Designing a nanobody against a Sphingomonas VapC toxin

A leucine on a helix near the C terminus is the centerpiece of this site, with the nanobody's side chains gathered around it and along the loop that follows. The target is a VapC family toxin from a type II toxin-antitoxin system of Sphingomonas sp.

Target sequence: MSLLVVDASVVGPLVFEDERSTLTPAIEALIASQDCSTAAHWPLEVANLILMGVRRGRALVADAQQAFELLDGLGLALDTETGTRAWSASYQLASKHRLTLYDAAYLELAKRSSAGLLSLDKRLVEAALSEGVAVPVLP

Starting nanobody: EVQLVESGGGLVQTGGSLRLSCTASGSISSFYFMGWYRQVPGTQYELVAGILNDDRILYEDSVKGRFTISRDNAKNTLYLQMNSLKPEDTGMYYCAGYTNGVLEFSWGQGTQVTVSS

Here is the predicted structure of the unmutated complex.
Amino acid sequence: MSLLVVDASVVGPLVFEDERSTLTPAIEALIASQDCSTAAHWPLEVANLILMGVRRGRALVADAQQAFELLDGLGLALDTETGTRAWSASYQLASKHRLTLYDAAYLELAKRSSAGLLSLDKRLVEAALSEGVAVPVLP
Amino acid sequence: EVQLVESGGGLVQTGGSLRLSCTASGSISSFYFMGWYRQVPGTQYELVAGILNDDRILYEDSVKGRFTISRDNAKNTLYLQMNSLKPEDTGMYYCAGYTNGVLEFSWGQGTQVTVSS
């Protein structure tokens, strides 16, 4: 059963050498142990994160192709309603919590799915707690 | 399943104070997050104040400086001290949170706070 929505912020520790930490294996283990989903724009957001990181000279753990294979292998189910919620519930959450619409869409999915939210973004975590969405604790 | 029971609500005049209590059936020290939520009729729930397991505290902007959240692990109780109450603080107040390994909030039944002019 899908119990966890995953945003884009967790990708950095998985793919960039300068973000690897003791959190990295914990993130991988948590995602592997749960049925996970994400918003439809997640692939574009993570691809842009990698693209811009490489342009700025950041070292990937491997290369972009291997990073995309790793991310594909996480098995996240893509939401089919992200777009249809953008001008209603997601917009309302973004306005209420002063989030980008892209971040609010992850929170909207978590609420609609009765799922927890895995994110490293402080503002998104605080918004999730405000909305009664559980956020896993990482070691 | 942890059960949460609120108490301490009531009717108070503007400028008055109330202290809400929330008692848990299990240990509150195992909660990742506990908080007080309120619902004004016709609106969605909003977080009033919350405390994380590392003792970081979150307050909704309109209550900062007036409300204080605290917990007493020995008494298994979460508190909300509400000072300088205003009519817009009127609502049903719920204690809620989630524990280690459970990614679903437990909610109390709520306690009514009414602030008269």

All structures here are computed, so every effect on binding is a prediction rather than a measurement. Numbering is sequential along each chain, with no antibody scheme.

That leucine is target Leu129. At the start, binder Phe33 in CDR1, Leu52 in CDR2 and Tyr98 in CDR3 rest against it, while framework Tyr37 hydrogen-bonds to its backbone. Each step mutates the best design so far, the incumbent, and its mutations carry forward only if the variant ranks higher.

Step 1. Leu52 to Phe with Arg56 to Ser, both in CDR2, ranks higher and becomes the incumbent. Position 52 touches target Leu129 before and after, and a flat ring may cover that leucine better. Position 56 has no stable contact either way, and binder Tyr37 loses its contact with target Gly132. The ring is the likelier cause, though the mutations are not separated.

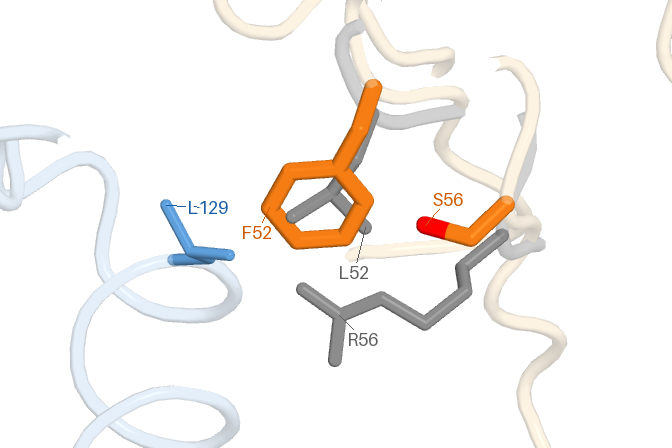
Leu52 to Phe and Arg56 to Ser with target Leu129, showing old side chains in gray, new ones in orange and the target in blue. Only one of the repeated predictions is pictured each time, with dashes for its possible hydrogen bonds; the text counts only contacts that most of the models share.

Step 2. Thr99 to Asp and Leu103 to Trp, in CDR3, give a variant that ranks higher, and both are kept. Leu103 lies against target Ala134 and Pro136. The tryptophan keeps Pro136, gives up Ala134 and reaches target Leu30 and Gln34, while position 99 stays out of steady contact. The long indole plausibly helps by spanning the C-terminal loop and a neighboring helix.

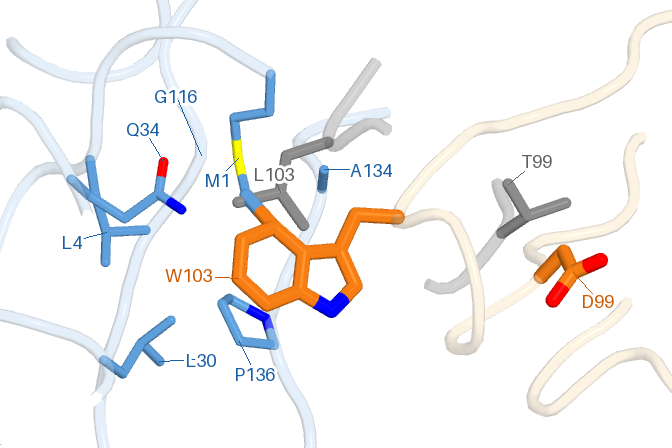
Leu103 to Trp and Thr99 to Asp, with target residues including Leu4, Leu30, Gln34 and Pro136.

Step 3. With Phe33 to Trp, Ile57 to Thr and Gly101 to Ser, the design ranks higher and takes over as incumbent. Either ring at 33 sits on target Leu129, and neither 57 in CDR2 nor 101 in CDR3 engages the target consistently. A broader ring may bury the leucine more fully, but the unchanged contacts leave the gain unexplained.

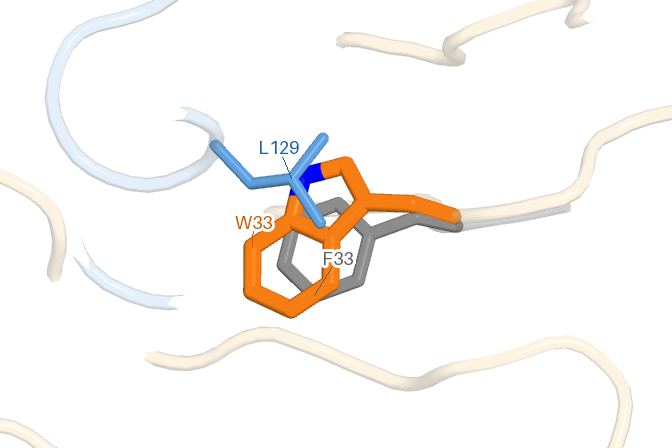
Phe33 to Trp beside target Leu129.

Step 4. Tyr32 to Phe plus Trp33 to Val ranks far lower. In the incumbent these CDR1 neighbors touch target Val137 and Leu129 respectively, but the variant cannot be placed reliably. Shrinking an indole to a short branched side chain probably uncovers the leucine, although the lost hydroxyl at 32 may also matter.

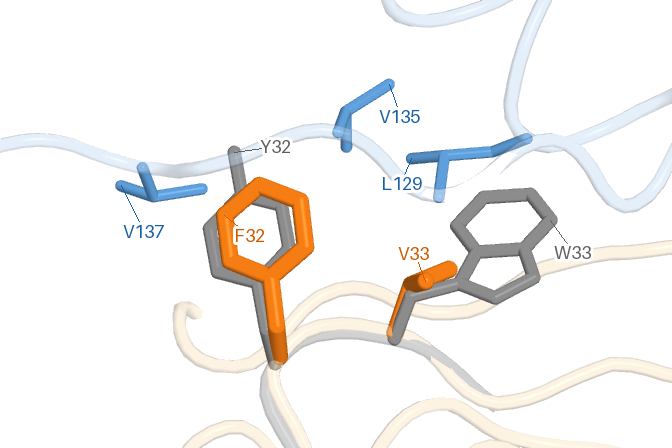
Tyr32 to Phe and Trp33 to Val, overlaid on the earlier pose with target Leu129, Val135 and Val137.

Step 5. Mutating Tyr32 to Arg and Phe105 to Asp yields a design that ranks much lower. Tyr32 normally meets target Val137, and Phe105 in CDR3 lies across target Leu129, Gly132 and Val133. No trustworthy binding mode emerges, presumably because charged groups would have to shed water against largely nonpolar surface.

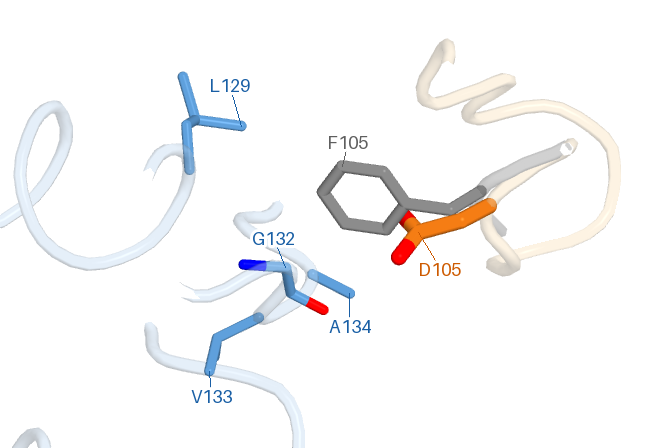
Phe105 to Asp, laid onto the earlier pose near target Leu129, Gly132 and Val133.

Step 6. Phe52 to Val with Asn100 to Arg ranks far lower. The incumbent's Phe52 covers target Glu126 and Leu129, while Asn100 in CDR3 touches target Val137 and hydrogen-bonds to its backbone. The variant's placement is uncertain, but valine may be too short for the first job and arginine too long for the second.

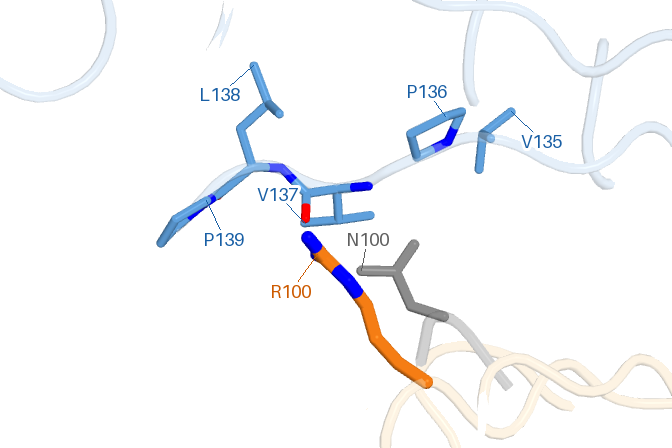
Asn100 to Arg, superposed on the earlier pose along target Val135 to Pro139.

Step 7. The pairing of Trp33 to Tyr and Trp103 to Val ranks much lower. It removes the indole on target Leu129 and the one that, in the incumbent, spans target Leu4, Leu30, Gln34 and Pro136. There is no dependable complex to inspect, though valine seems unlikely to cover so wide a patch.

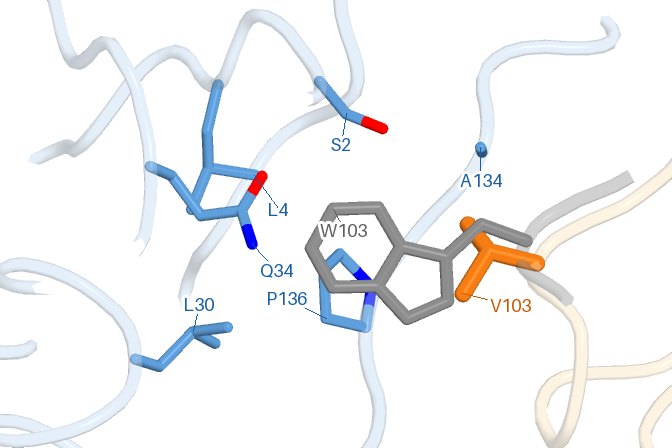
Trp103 to Val on the earlier pose, with target residues including Leu4, Leu30, Gln34 and Pro136.

Step 8. Tyr98 to Thr and Trp103 to Tyr together rank far lower. Tyr98 contacts target Leu129, Ala134 and Val135 and hydrogen-bonds to the Val135 backbone, whereas threonine only grazes Leu129 and Ala134. Tyr103 keeps the indole's partners except target Leu30. Elsewhere, the incumbent's salt bridge from framework Asp61 to target Arg98 disappears. Binder Tyr32 picks up a bond to the Val135 backbone and Phe105 gains target Ala134, apparently too little to offset the lost packing.

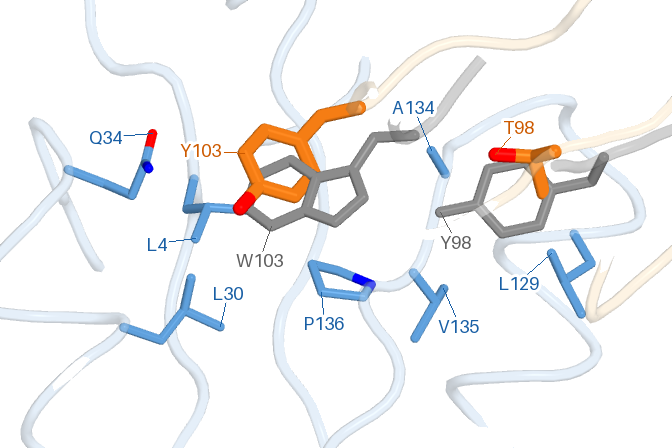
Trp103 to Tyr and Tyr98 to Thr, with target residues including Leu30, Leu129, Ala134 and Val135.

Step 9. With Phe52 to Val and Tyr98 to Asp, the variant ranks far lower. Val52 makes no lasting contact. Asp98 still touches target Ala134 and bonds to the Val135 backbone, but no longer packs against Leu129 or Val135. Binder Leu58 leaves target Glu126 and the Asp61 salt bridge goes, although Phe105 gains target Ala134. The hydrogen bond seems insufficient without the surrounding rings.

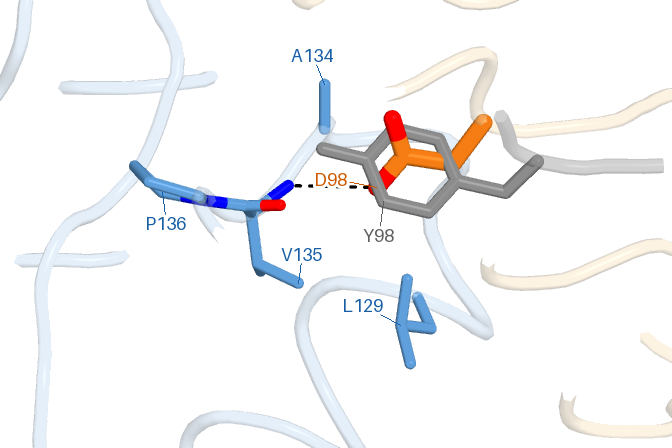
Tyr98 to Asp with target Leu129, Ala134, Val135 and Pro136.

Step 10. Leu58 to Ile plus Phe105 to Met ranks much lower. Leu58 in CDR2 ordinarily leans on target Glu126, and Phe105 covers the turn from the target's helix into its loop. Both replacements are hydrophobic, yet no convincing pose results. Shape may matter here, since isoleucine branches closer to the backbone and methionine lacks a rigid, flat face.

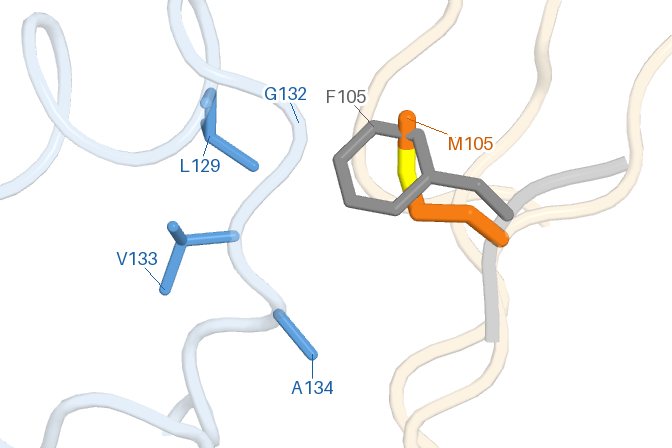
Phe105 to Met with target Leu129, Gly132, Val133 and Ala134.

Step 11. A variant carrying Tyr32 to Glu and Asn100 to Met ranks far lower. Both original residues hold target Val137, and without them the docking is uncertain. Glutamate is probably a poor neighbor for valine, and methionine has no amide to offer the target backbone.

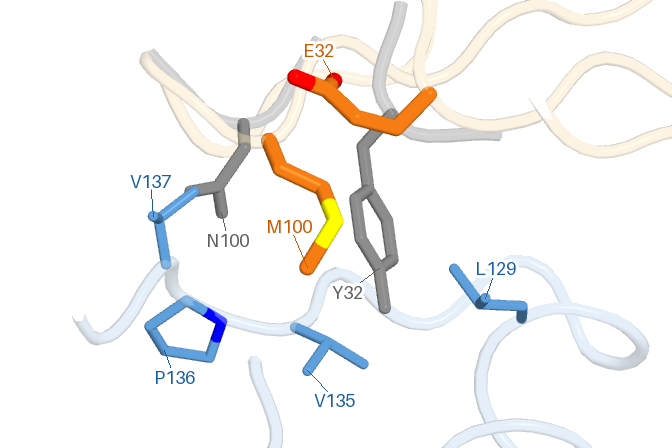
Asn100 to Met and Tyr32 to Glu with target Leu129, Val135, Pro136 and Val137.

Step 12. Phe52 to Tyr, Leu58 to Asp and Phe105 to Trp rank far lower as a set. Positions 52 and 58 both adjoin target Glu126 in the incumbent, so the aspartate could be repelled, while larger rings at 52 and 105 could crowd target Leu129. Without a reliable pose, these remain conjectures.

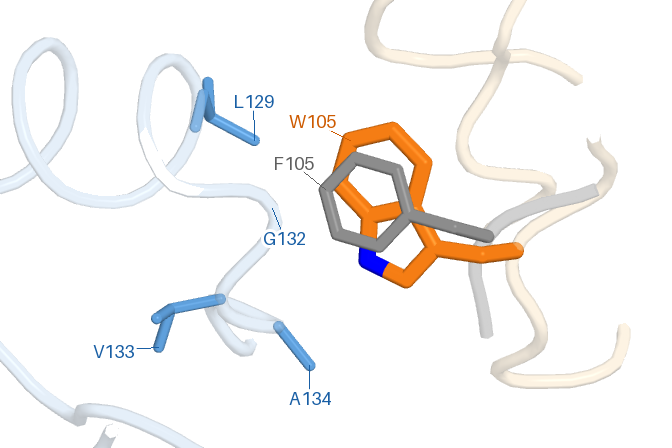
Phe105 to Trp, overlaid on the earlier pose near target Leu129, Gly132 and Val133.

Step 13. Combining Trp33 to Phe, Asn53 to Ser and Trp103 to Leu gives a design that ranks much lower. Phe33 still meets target Leu129, and position 53 in CDR2 has no steady partner before or after. Leu103 retains target Pro136 but loses Leu4, Leu30 and Gln34. That shorter reach is the most visible explanation and agrees with step 2, though the other mutations may contribute.

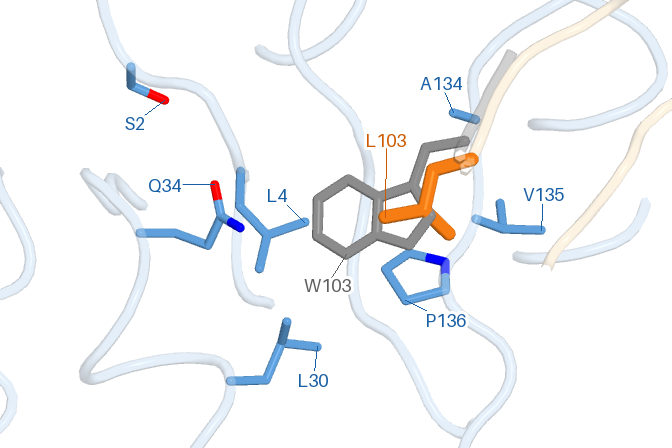
Trp103 to Leu, with target residues including Leu4, Leu30, Gln34 and Pro136.

Step 14. Tyr32 to Ile, Phe52 to Tyr and Tyr98 to His leave the design ranking far lower. The original side chains stretch across the site from target Glu126 to Val137, and the variant finds no well-defined position. The smaller, more polar histidine may fail to bridge target Leu129 and Val135, but its share cannot be isolated.

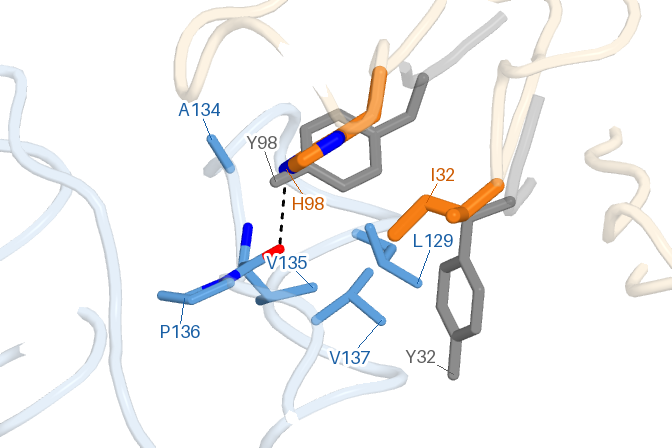
Tyr98 to His and Tyr32 to Ile, with target residues including Leu129, Val135 and Val137.

Step 15. Tyr98 to Trp with Asn100 to Ile ranks much lower. Both replaced residues hydrogen-bond to the target's loop backbone, at Val135 and Val137 respectively, and the new complex is poorly defined. The indole may not fit where tyrosine does, and isoleucine's side chain cannot form a hydrogen bond.

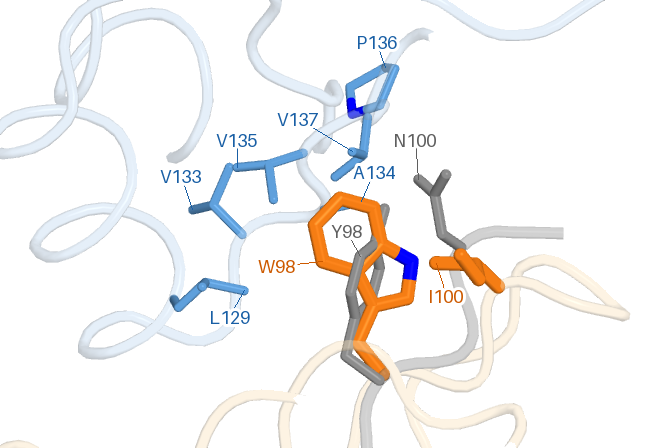
Tyr98 to Trp and Asn100 to Ile on the earlier pose, with target Leu129 and Val133 to Val137.

Step 16. After Leu58 to Asp and Asn100 to Leu, the design ranks far lower. No credible pose remains, so the reasoning rests on the incumbent, where aspartate would put a like charge beside target Glu126. Leucine roughly matches asparagine in size but probably sacrifices the bond to target Val137.

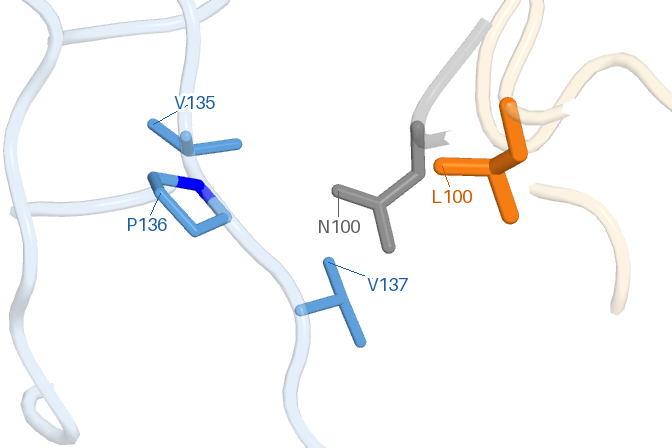
Asn100 to Leu, laid onto the earlier pose beside target Val135, Pro136 and Val137.

Step 17. Tyr98 to Phe and Asn100 to Thr together rank far lower. One mutation removes only a hydroxyl and the other shortens a polar side chain, yet the binder can no longer be docked with confidence. One or both of the bonds to the backbone of target Val135 and Val137 may need precisely placed polar groups.

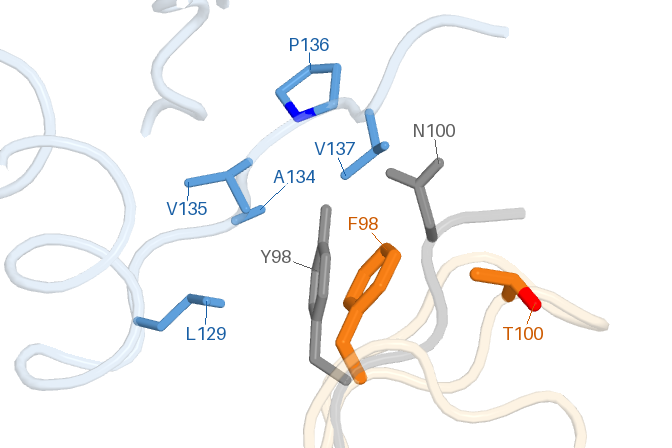
Tyr98 to Phe and Asn100 to Thr on the earlier pose, with target Leu129 and Ala134 to Val137.

Step 18. Phe52 to Tyr plus Leu58 to Phe ranks much lower. Both add bulk where the incumbent's CDR2 meets the target helix around Glu126 and Leu129. Crowding or an unsatisfied hydroxyl could be responsible, but the variant's placement is too uncertain to tell.

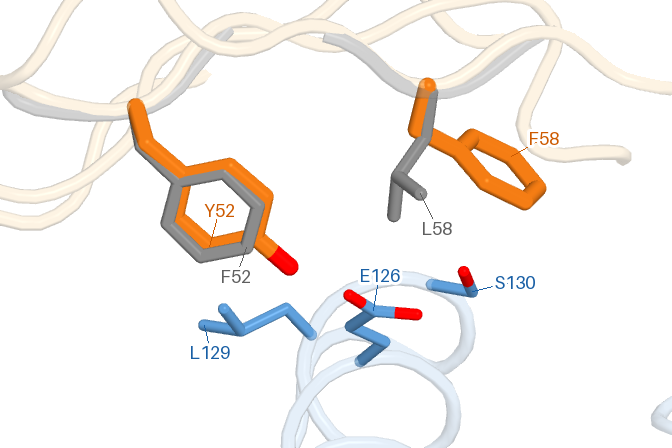
Phe52 to Tyr and Leu58 to Phe, superposed on the earlier pose with target Glu126, Leu129 and Ser130.

The best design overall is the incumbent from step 3, which ranks far higher than the start and has a confidently predicted interface. It carries Phe33 to Trp, Leu52 to Phe, Arg56 to Ser, Ile57 to Thr, Thr99 to Asp, Gly101 to Ser and Leu103 to Trp.

Final nanobody: EVQLVESGGGLVQTGGSLRLSCTASGSISSFYWMGWYRQVPGTQYELVAGIFNDDSTLYEDSVKGRFTISRDNAKNTLYLQMNSLKPEDTGMYYCAGYDNSVWEFSWGQGTQVTVSS

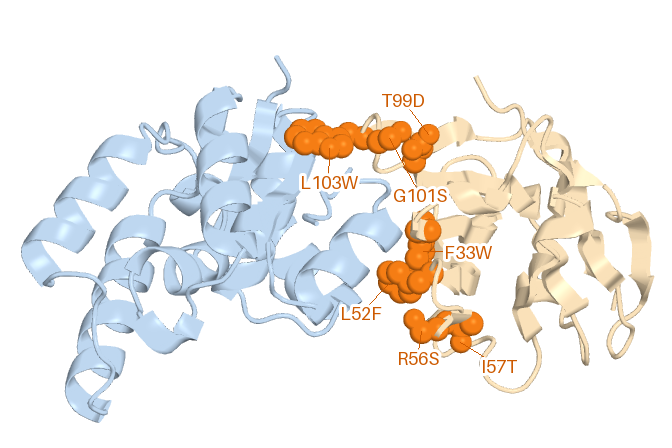
The whole final complex, with the target pale blue, the binder pale orange and side chains that differ from the start as orange spheres.

For this target, the predictions favor an aromatic collar around Leu129, built from binder Trp33, Phe52, Tyr98 and Phe105, with Leu58 resting on target Glu126. They also favor tryptophan at 103, long enough to reach from target Pro136 to Leu4, Leu30 and Gln34. Along the loop, the preferred arrangement has binder Tyr98 and Asn100 bonding to the backbone of target Val135 and Val137, with binder Tyr32 against Val137. The framework completes the modeled interface through Tyr37 on the target's Leu129 backbone, Tyr37 and Leu47 on target Ser130, and Asp61 paired with target Arg98.

Because mutations always come in groups, the preference at any single position is an inference. Taken together, the predictions argue against shrinking the interface rings, putting charge on the nonpolar contacts, placing an acid beside target Glu126 or replacing the residues that bond to the loop backbone. Extra bulk accompanies predicted gains at 33 and 103, but the favored designs go no larger than phenylalanine at 52 and 105, leucine at 58 and tyrosine at 98.